A binder for this site on prefoldin subunit 1 from Chlorellaceae has to deal with unlike surfaces at once. One is a helix mixing charged, polar and aromatic side chains, and the other is a nearby strand with backbone groups available for hydrogen bonding. All structures and binding outcomes here come from computer prediction rather than experiment.

Target sequence: MAEEEKRQIARTLKQEYDEKQARLRNLEQQKRAVEASLRRAAFTAAQLDEMPEDVRTYRAVGKAYFLQPKSAIMGHLEEAVRGSDGELKKLSSSREALAKAADSLRGELTEVVASLRRG

Starting minibinder, 73 residues: SSLDIDFKIIKEGNELEITMKFKDGGELVLRAEFSGPSEEEMKALIELVARNLKKFYPEDLEEFRRKAKEALS

Computed backbone of the complex, before any changes:
Amino acid sequence: MAEEEKRQIARTLKQEYDEKQARLRNLEQQKRAVEASLRRAAFTAAQLDEMPEDVRTYRAVGKAYFLQPKSAIMGHLEEAVRGSDGELKKLSSSREALAKAADSLRGELTEVVASLRRG
Amino acid sequence: SSLDIDFKIIKEGNELEITMKFKDGGELVLRAEFSGPSEEEMKALIELVARNLKKFYPEDLEEFRRKAKEALS
Repeated sequence: MAEEEKRQIARTLKQEYDEKQARLRNLEQQKRAVEASLRRAAFTAAQLDEMPEDVRTYRAVGKAYFLQPKSAIMGHLEEAVRGSDGELKKLSSSREALAKAADSLRGELTEVVASLRRG
Repeated sequence: SSLDIDFKIIKEGNELEITMKFKDGGELVLRAEFSGPSEEEMKALIELVARNLKKFYPEDLEEFRRKAKEALS
């Protein structure tokens, strides 16, 4: 393979690797956002579980506050936790697959660069 | 190093309202109405929130206690 063709292959692999690394960073940001939402849901549930039945609670929805029965709020929290847990599993699987693909590209790039140095 | 929650605590008569605005954009409002002399009951609600903050948002606990002291003073 001509040396110039190997240099083009290396540039392409580097670009693909960099793109996968950028996507990995984006997935990590998404994971952190979901984890923050889960922590907030767990904190809210802990407080509601410990409160007397006669304490009024409000949940913000957009710019509005409204009174809700404790049981309705707990139902919403359970659904939110279930959905977020499923999303975290999907994000973790996607991250693992993408990390494996990026590692494979790095290995190919290393071999091409090593070939250029020998030649 | 920045706090996760912005607290607003308002006492009006026998009512205590605790607003927690989270960095992720979420918000939680707790509003309790008490009968008669209510200072001990308000302190109990404050301590319930503080106890859960210690578990889930320990870095925000000191600021919460500071604002709670101001609101009840």

Initially, the binder's third strand pairs with target Arg56 and Tyr58, while its first helix lies against the target helix around Phe43. Every change below is in the binder, and each variant is built from and compared with the best design so far.

## Variant 1

The changes are p.Asp24Thr, p.Leu48Val, p.Arg51Asn and p.Phe56Ala. Loop residue Asp24 forms a salt bridge with target Arg40. On the first helix, Leu48 touches target Gln47, Glu50 and Met51, Arg51 pairs with Glu50, and Phe56 covers Arg39, Ala42, Phe43 and Ala46.

Predicted affinity is lower. Both salt bridges go, although Thr24 hydrogen bonds to target Arg40, and Ala56 packs only against Phe43. Lost charge pairing and reduced coverage may both contribute.

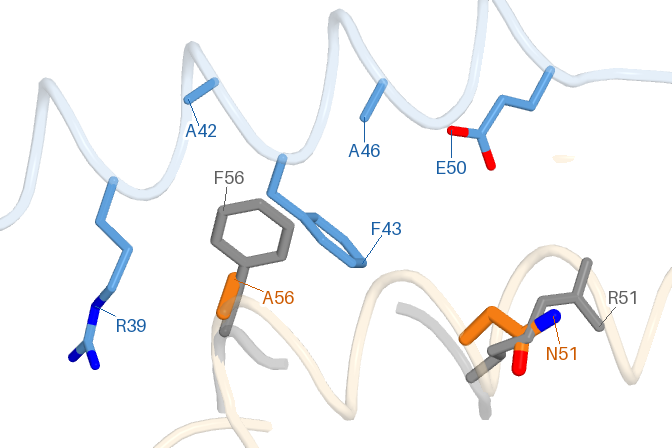
Changes p.Phe56Ala and p.Arg51Asn near target Arg39, Phe43 and Glu50, with old side chains gray, new ones orange and target residues blue. Dashes in these pictures mark polar contacts in a single prediction; some don't hold up in repeat predictions, and the text doesn't count them.

## Variant 2

Here p.Val29Phe joins p.Tyr57Leu. Val29 pairs with target Tyr58. Tyr57, in a loop, rests on target Arg39 and Phe43 and hydrogen bonds to the backbone of Arg40.

The pair is predicted to diminish binding. Phe29 preserves the strand pairing, but Leu57 has no hydroxyl for the hydrogen bond, and binder Asp4 loses its salt bridge to target Arg39. This end of the interface probably loosens.

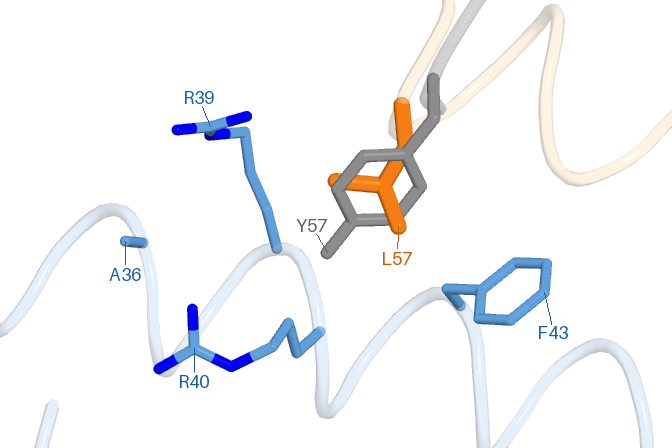
Change p.Tyr57Leu beside target Arg39, Arg40 and Phe43.

## Variant 3

This variant carries p.Arg31Met, p.Glu33Leu and p.Leu53Lys. On the third strand, Arg31 contacts target Arg56 and Tyr58, and Glu33 forms a salt bridge with Arg56. Leu53 lies against target Phe43.

Predicted affinity is far lower, and no reliable complex emerges. Burying a lysine charge against target Phe43 is a plausible cause, though the changes are not separated.

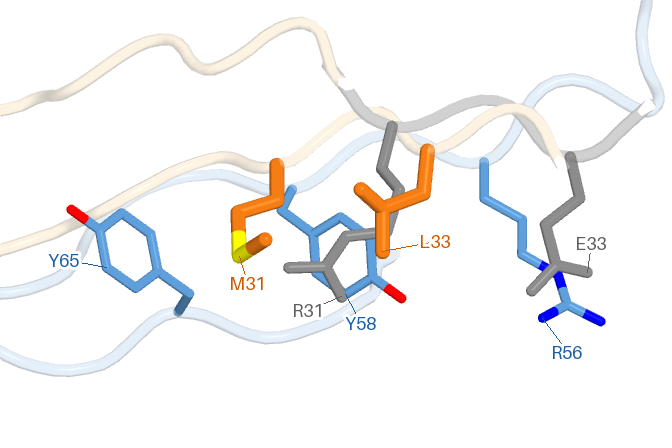
Changes p.Arg31Met and p.Glu33Leu, overlaid on the earlier pose near target Arg56 and Tyr58.

## Variant 4

The set is p.Asp24Asn, p.Arg31Met, p.Glu33Gln and p.Phe56Trp. Asp24 and Glu33 pair with target Arg40 and Arg56 respectively, Arg31 lies along Tyr58, and Phe56 covers the target helix.

Predicted affinity is lower, with the binder's placement uncertain. Neutralizing both acids may cost attraction, or tryptophan may fit poorly.

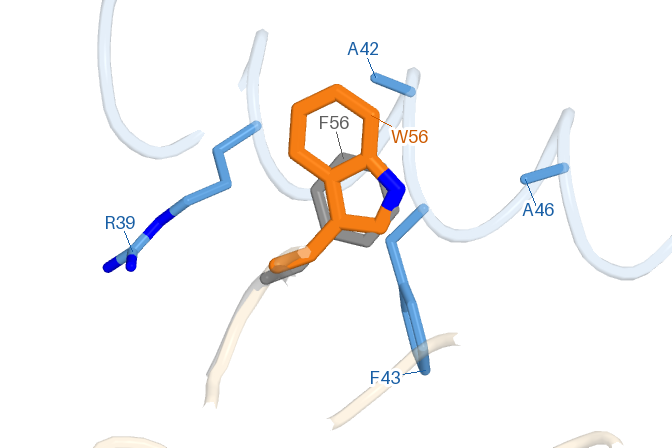
Change p.Phe56Trp with target Arg39, Ala42, Phe43 and Ala46.

## Variant 5

Next come p.Ile10Val, at a first-strand position without steady target contact, and p.Asp24Glu, which lengthens the acid paired with target Arg40.

Predicted affinity is essentially unchanged, so the starting design stays. Glu24 leaves the salt bridge and touches target Ala36, while the backbone of binder Gly25 bonds to Arg40. The salt bridge seems replaceable.

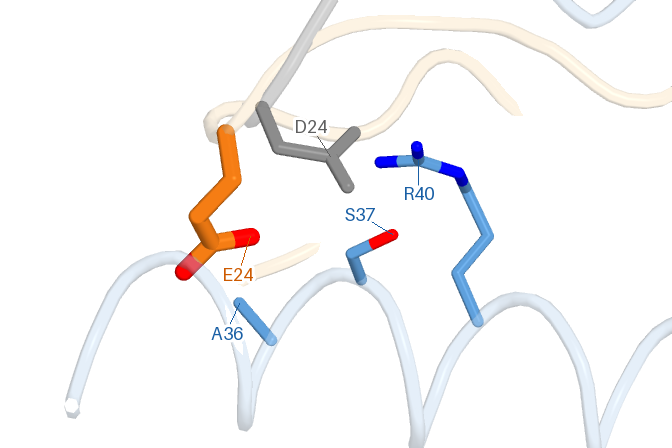
Change p.Asp24Glu near target Ala36, Ser37 and Arg40.

## Variant 6

The changes are p.Phe22Val and p.Leu48Ser. Phe22, on the second strand, touches target Arg40 and Phe43, and Leu48 touches Gln47, Glu50 and Met51.

Predicted affinity holds about level, and neither is kept. Val22 no longer reaches target Phe43, but Ser48 hydrogen bonds to Gln47 and Glu50. Polar bonds may offset lost packing here.

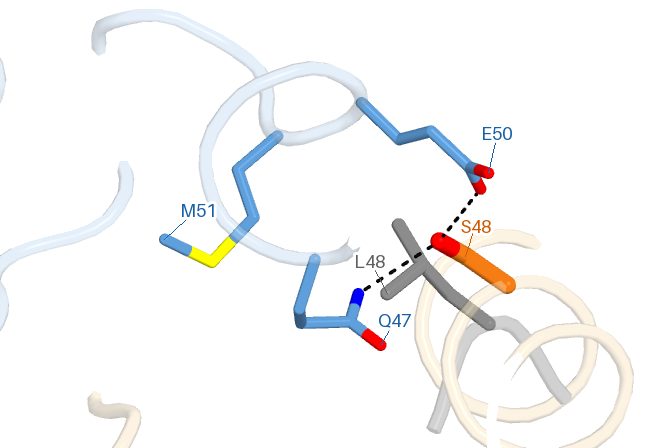
Change p.Leu48Ser with target Gln47, Glu50 and Met51.

## Variant 7

This variant combines p.Arg31Met, p.Leu45Phe, p.Leu53Ile and p.Tyr57Phe. Arg31 lies along target Tyr58, Leu45 grazes Met51, and Leu53 and Tyr57 meet Phe43, with Tyr57 also bonding to Arg40.

Together they are predicted to diminish binding. Met31, Ile53 and Phe57 keep their packing partners, and Phe45 settles against target Met51. The clear loss is the hydrogen bond to the target Arg40 backbone, which again suggests a role for the tyrosine hydroxyl.

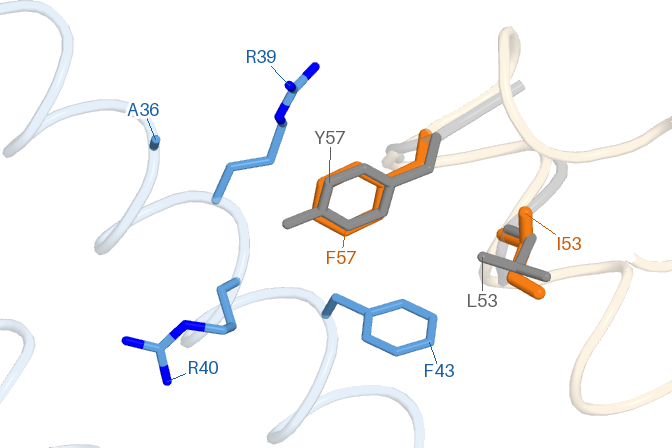
Changes p.Tyr57Phe and p.Leu53Ile near target Arg39, Arg40 and Phe43.

## Variant 8

The changes are p.Ala32Lys, p.Leu48Ile, p.Phe56Tyr and p.Arg65Leu. Ala32 only brushes target Val55 and Arg56, Leu48 contacts Gln47, Glu50 and Met51, and Phe56 spans Arg39 to Ala46. Arg65, on the second helix, has no lasting target contact.

Predicted affinity is higher, and all four changes carry forward. Lys32 packs against target Asp54 and Val55 and forms a salt bridge with Asp54, while binder Glu33 releases target Arg56. Ile48 and Tyr56 retain most earlier contacts, and Leu65 makes none. The lysine's reach and charge suit the acidic loop, but its contribution is not isolated.

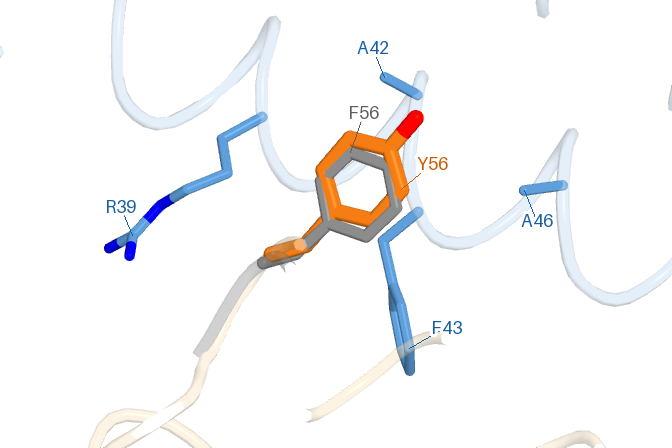
Change p.Phe56Tyr against target Arg39, Ala42, Phe43 and Ala46.

## Variant 9

Here p.Glu27Ala and p.Val49Thr accompany the reversions p.Lys32Ala and p.Ile48Leu. Glu27 contacts target Ala60 and Tyr65, Val49 touches Gln47, Lys32 pairs with Asp54, and Ile48 meets Glu50 and Met51.

Predicted affinity hardly moves, and variant 8 remains the best design so far. The alanines give up most contact, while Thr49 adds a hydrogen bond to target Gln47. Either this compensates, or the Lys32 salt bridge matters little.

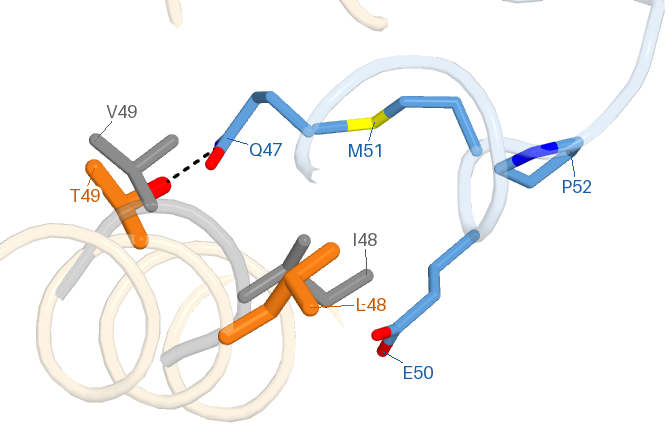
Changes p.Ile48Leu and p.Val49Thr beside target Gln47, Glu50 and Met51.

## Variant 10

The set is p.Phe22Met, p.Asp24Met, p.Leu30Tyr and p.Asn52Leu. Phe22 and Asp24 contact target Arg40, Leu30 nestles against Met51, Val55 and Thr57, and Asn52 touches Phe43, Ala46 and Gln47.

This is predicted to diminish binding greatly, leaving no dependable docking arrangement. Tyrosine may be too bulky for the leucine's space, although any of the changes could contribute.

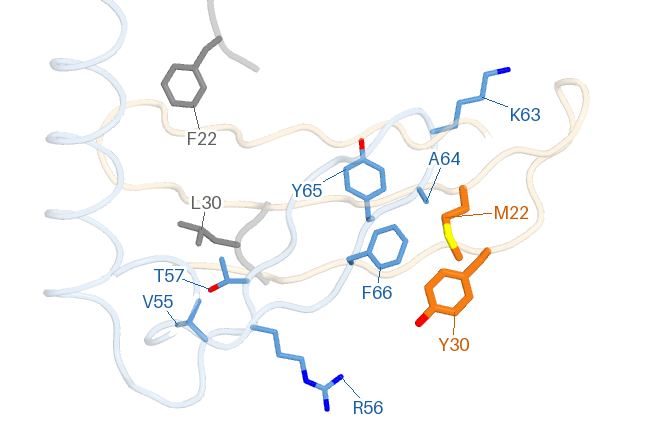
Changes p.Leu30Tyr and p.Phe22Met, overlaid on the earlier pose with target Val55, Thr57 and Tyr65.

## Variant 11

Both p.Leu28Glu and p.Arg31His lie on the third strand. Leu28 skims target Thr44, Thr57 and Tyr58, while Arg31 contacts Tyr58 and bonds through its backbone to Arg56.

Predicted affinity is similar, and the changes are dropped. Glu28 hydrogen bonds to target Thr44. His31 loses Tyr58 but keeps the backbone bond, which may be what matters at that position.

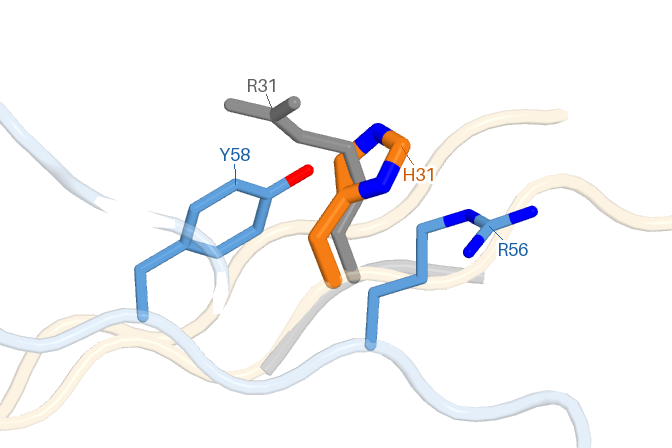
Change p.Arg31His near target Arg56 and Tyr58.

## Variant 12

The changes are p.Phe22Leu, p.Lys32Arg and p.Tyr57Glu. Phe22 and Tyr57 both contact target Arg40 and Phe43, and Lys32 pairs with Asp54.

Predicted affinity is much lower, and the binder cannot be placed with confidence. Since other replacements at 22 and 32 have been tolerated, suspicion falls on Glu57, which puts a charge where a ring covered target Phe43.

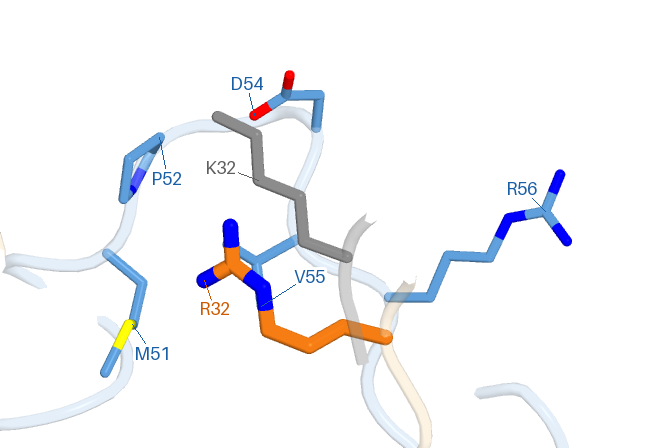
Change p.Lys32Arg, overlaid on the earlier pose near target Asp54 and Val55.

## Variant 13

This variant pairs p.Val29Leu with p.Asn52Ile. Val29 contacts target Tyr58 and Tyr65, and Asn52 touches Phe43, Ala46 and Gln47.

No real change in binding is predicted, and neither is retained. Leu29 preserves its partners, while Ile52 keeps its own and adds target Glu50. Both positions appear to accept aliphatic replacements.

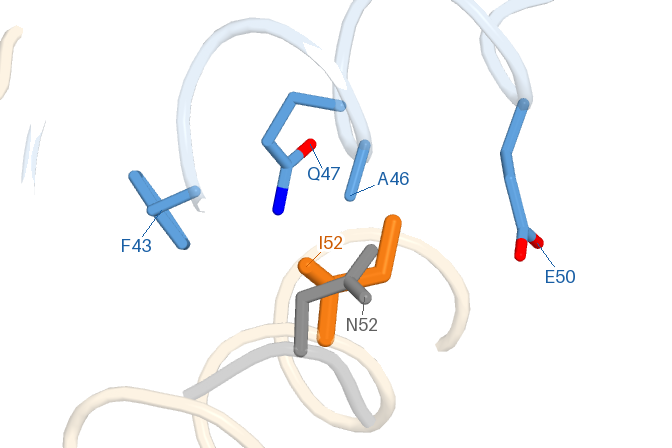
Change p.Asn52Ile among target Phe43, Ala46, Gln47 and Glu50.

## Variant 14

Here p.Arg31His comes with p.Glu41Arg and p.Val49Ile. Arg31 contacts target Arg56 and Tyr58. On the first helix, Glu41 has no steady partner on the target, and Val49 touches Gln47.

Predicted affinity stays about the same, so variant 8 stands. His31 again keeps only its backbone bond, Arg41 stays clear of the target, and Ile49 extends to target Met51. The added packing may merely balance losses elsewhere.

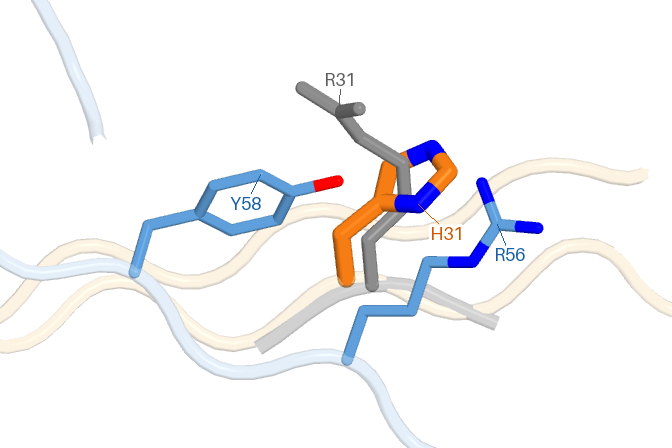
Change p.Arg31His with target Arg56 and Tyr58.

## Variant 15

The first helix receives p.Ile48Met, p.Asn52Ile, p.Leu53Ala and p.Tyr56Phe. Ile48 touches target Glu50 and Met51, and the other residues all contact Phe43.

Predicted affinity is sharply lower, with no trustworthy complex. Ile52 and Phe56 have been accommodated before, and position 48 has proved tolerant. The likeliest explanation is that Ala53 leaves a gap beside target Phe43.

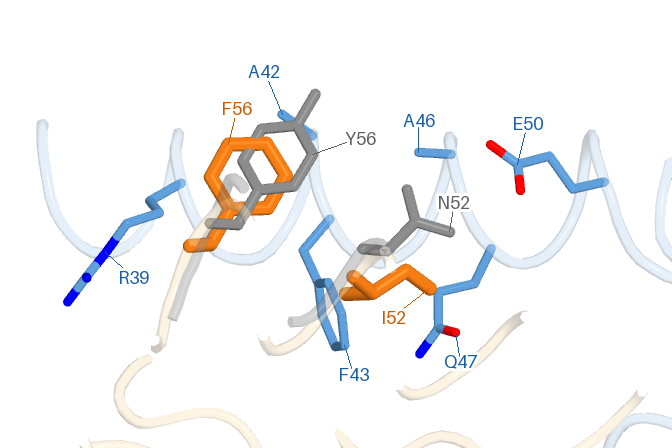
Changes p.Tyr56Phe and p.Asn52Ile, overlaid on the earlier pose near target Arg39, Phe43 and Gln47.

## Variant 16

The changes are p.Glu15Lys, p.Arg31Gly and p.Met42Ala. Glu15, on the second strand, and Met42, on the first helix, lack steady target contacts. Arg31 contacts target Tyr58 and the Arg56 backbone.

The combination is predicted to boost binding and becomes the best design so far. Gly31 keeps only the backbone bond, Lys15 and Ala42 remain off the interface, and binder Leu28 now touches target Gln47. These contacts do not explain the gain.

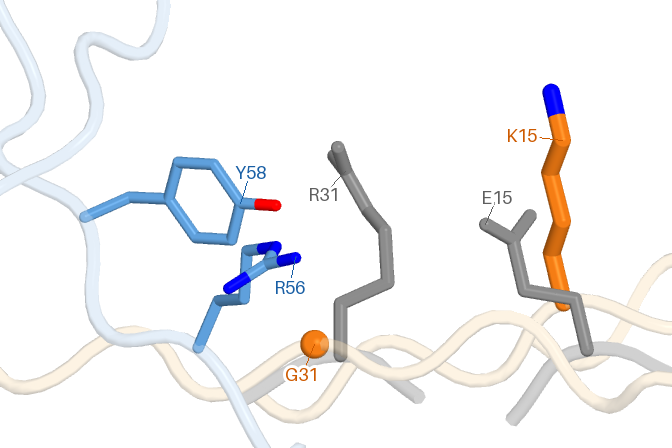
Changes p.Arg31Gly and p.Glu15Lys, shown with target Arg56 and Tyr58.

## Variant 17

Here p.Glu17Lys joins p.Val49Thr. Glu17, on the second strand, rests against target Tyr65, and Val49 against Gln47.

Predicted affinity is higher, and both are adopted. Lys17 still touches target Tyr65, Thr49 adds a hydrogen bond to Gln47, and binder Leu30 and Leu45 gain contact with target Met51. Threonine keeps valine's shape while offering the amide a polar partner. That may help, although it brought no net gain in variant 9 and Lys17 may share the credit.

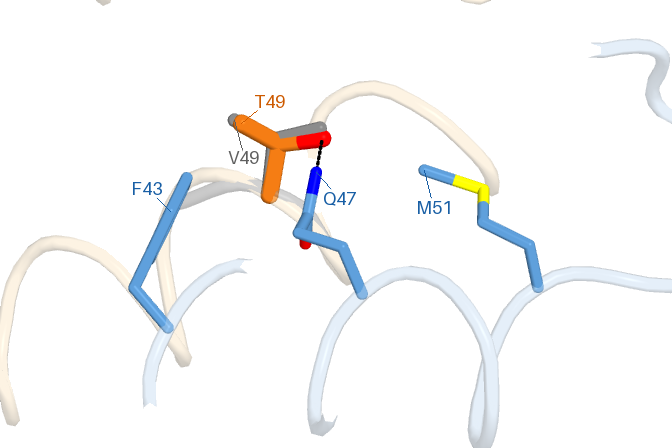
Change p.Val49Thr near target Phe43, Gln47 and Met51.

## Variant 18

The changes are p.Asp24Gln and p.Tyr57Gln. Asp24 pairs with target Arg40, while Tyr57 bonds to that residue's backbone and covers Arg39 and Phe43.

They are predicted to diminish binding substantially, and the binder shifts. Gln24 moves to target Ser37, Gln57 makes only glancing contacts, and binder Asp4 loses target Arg39. Removing both holds on target Arg40 probably unseats this end.

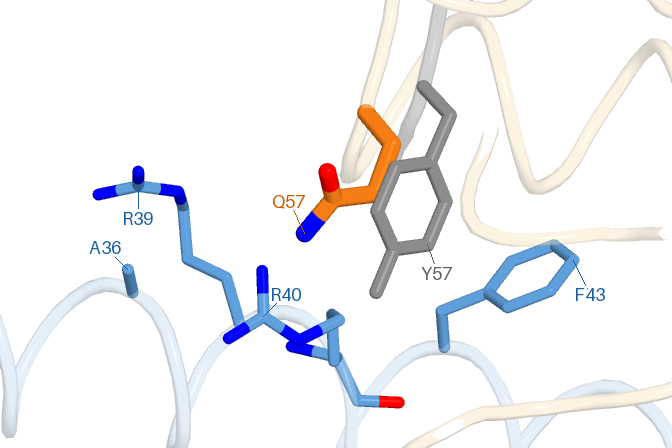
Change p.Tyr57Gln beside target Arg39, Arg40 and Phe43.

## Variant 19

This variant carries p.Lys8Phe, p.Glu27Trp and p.Leu30Val. Lys8, on the first strand, grazes target Tyr65, Glu27 grazes Ala60, and Leu30 packs against Met51 and Val55.

Predicted affinity is lower. Phe8 finds no steady contact, and Trp27 covers target Ala60 and Tyr65. Val30 scarcely reaches target Met51 and Val55, suggesting that it is too short.

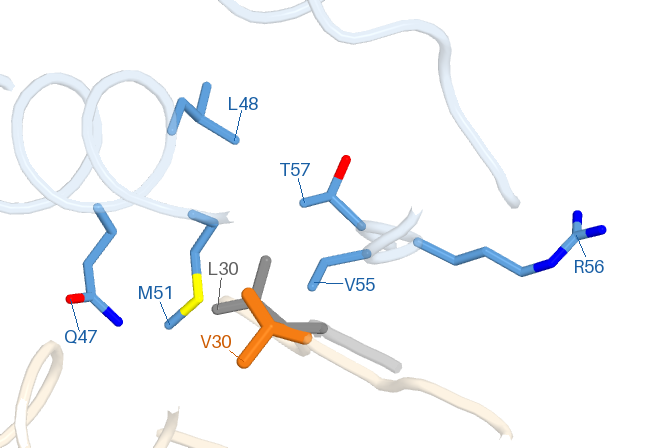
Change p.Leu30Val near target Met51, Val55 and Thr57.

## The resulting design

Variant 17 is the best overall, with a confidently modelled interface and far higher predicted affinity than the start. It accumulates the changes of variants 8, 16 and 17.

Final sequence: SSLDIDFKIIKEGNKLKITMKFKDGGELVLGKEFSGPSEEEAKALIEITARNLKKYYPEDLEEFLRKAKEALS

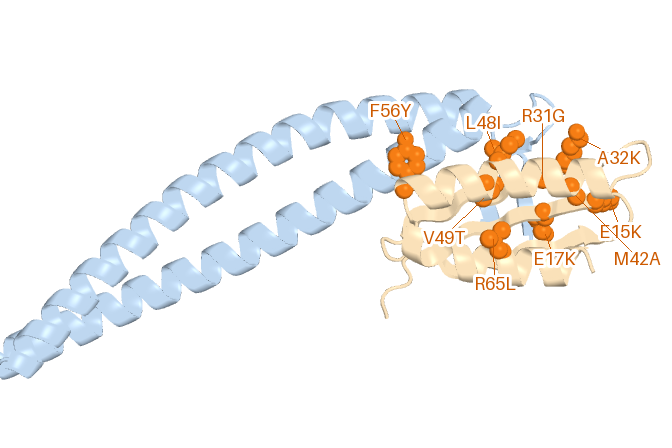
The final complex, with the target pale blue, the binder pale orange and side chains that differ from the start as orange spheres.

## What this target wants

The predictions favor enclosing target Phe43 with a leucine at binder position 53 and aromatic rings at 56 and 57. Tyrosine suits 57 because it also bonds to the target Arg40 backbone. Every variant altering 53 or 57 has lower predicted affinity, though always alongside other changes.

Along the strand, they favor backbone pairing from binder positions 29 and 31 to target Tyr58 and Arg56, with no side chain needed at 31, and a leucine at 30 against target Met51 and Val55. Polar partners complete the preferred interface: binder Thr49 for target Gln47, Lys32 for Asp54, Arg51 for Glu50, and Asp4 and Asp24 for Arg39 and Arg40. The salt bridges at 24 and 32 appear individually dispensable, and position 48 accepts varied side chains.

The predictions argue against shrinking or charging position 53, removing the ring or hydroxyl at 57, and making position 30 smaller or much bulkier.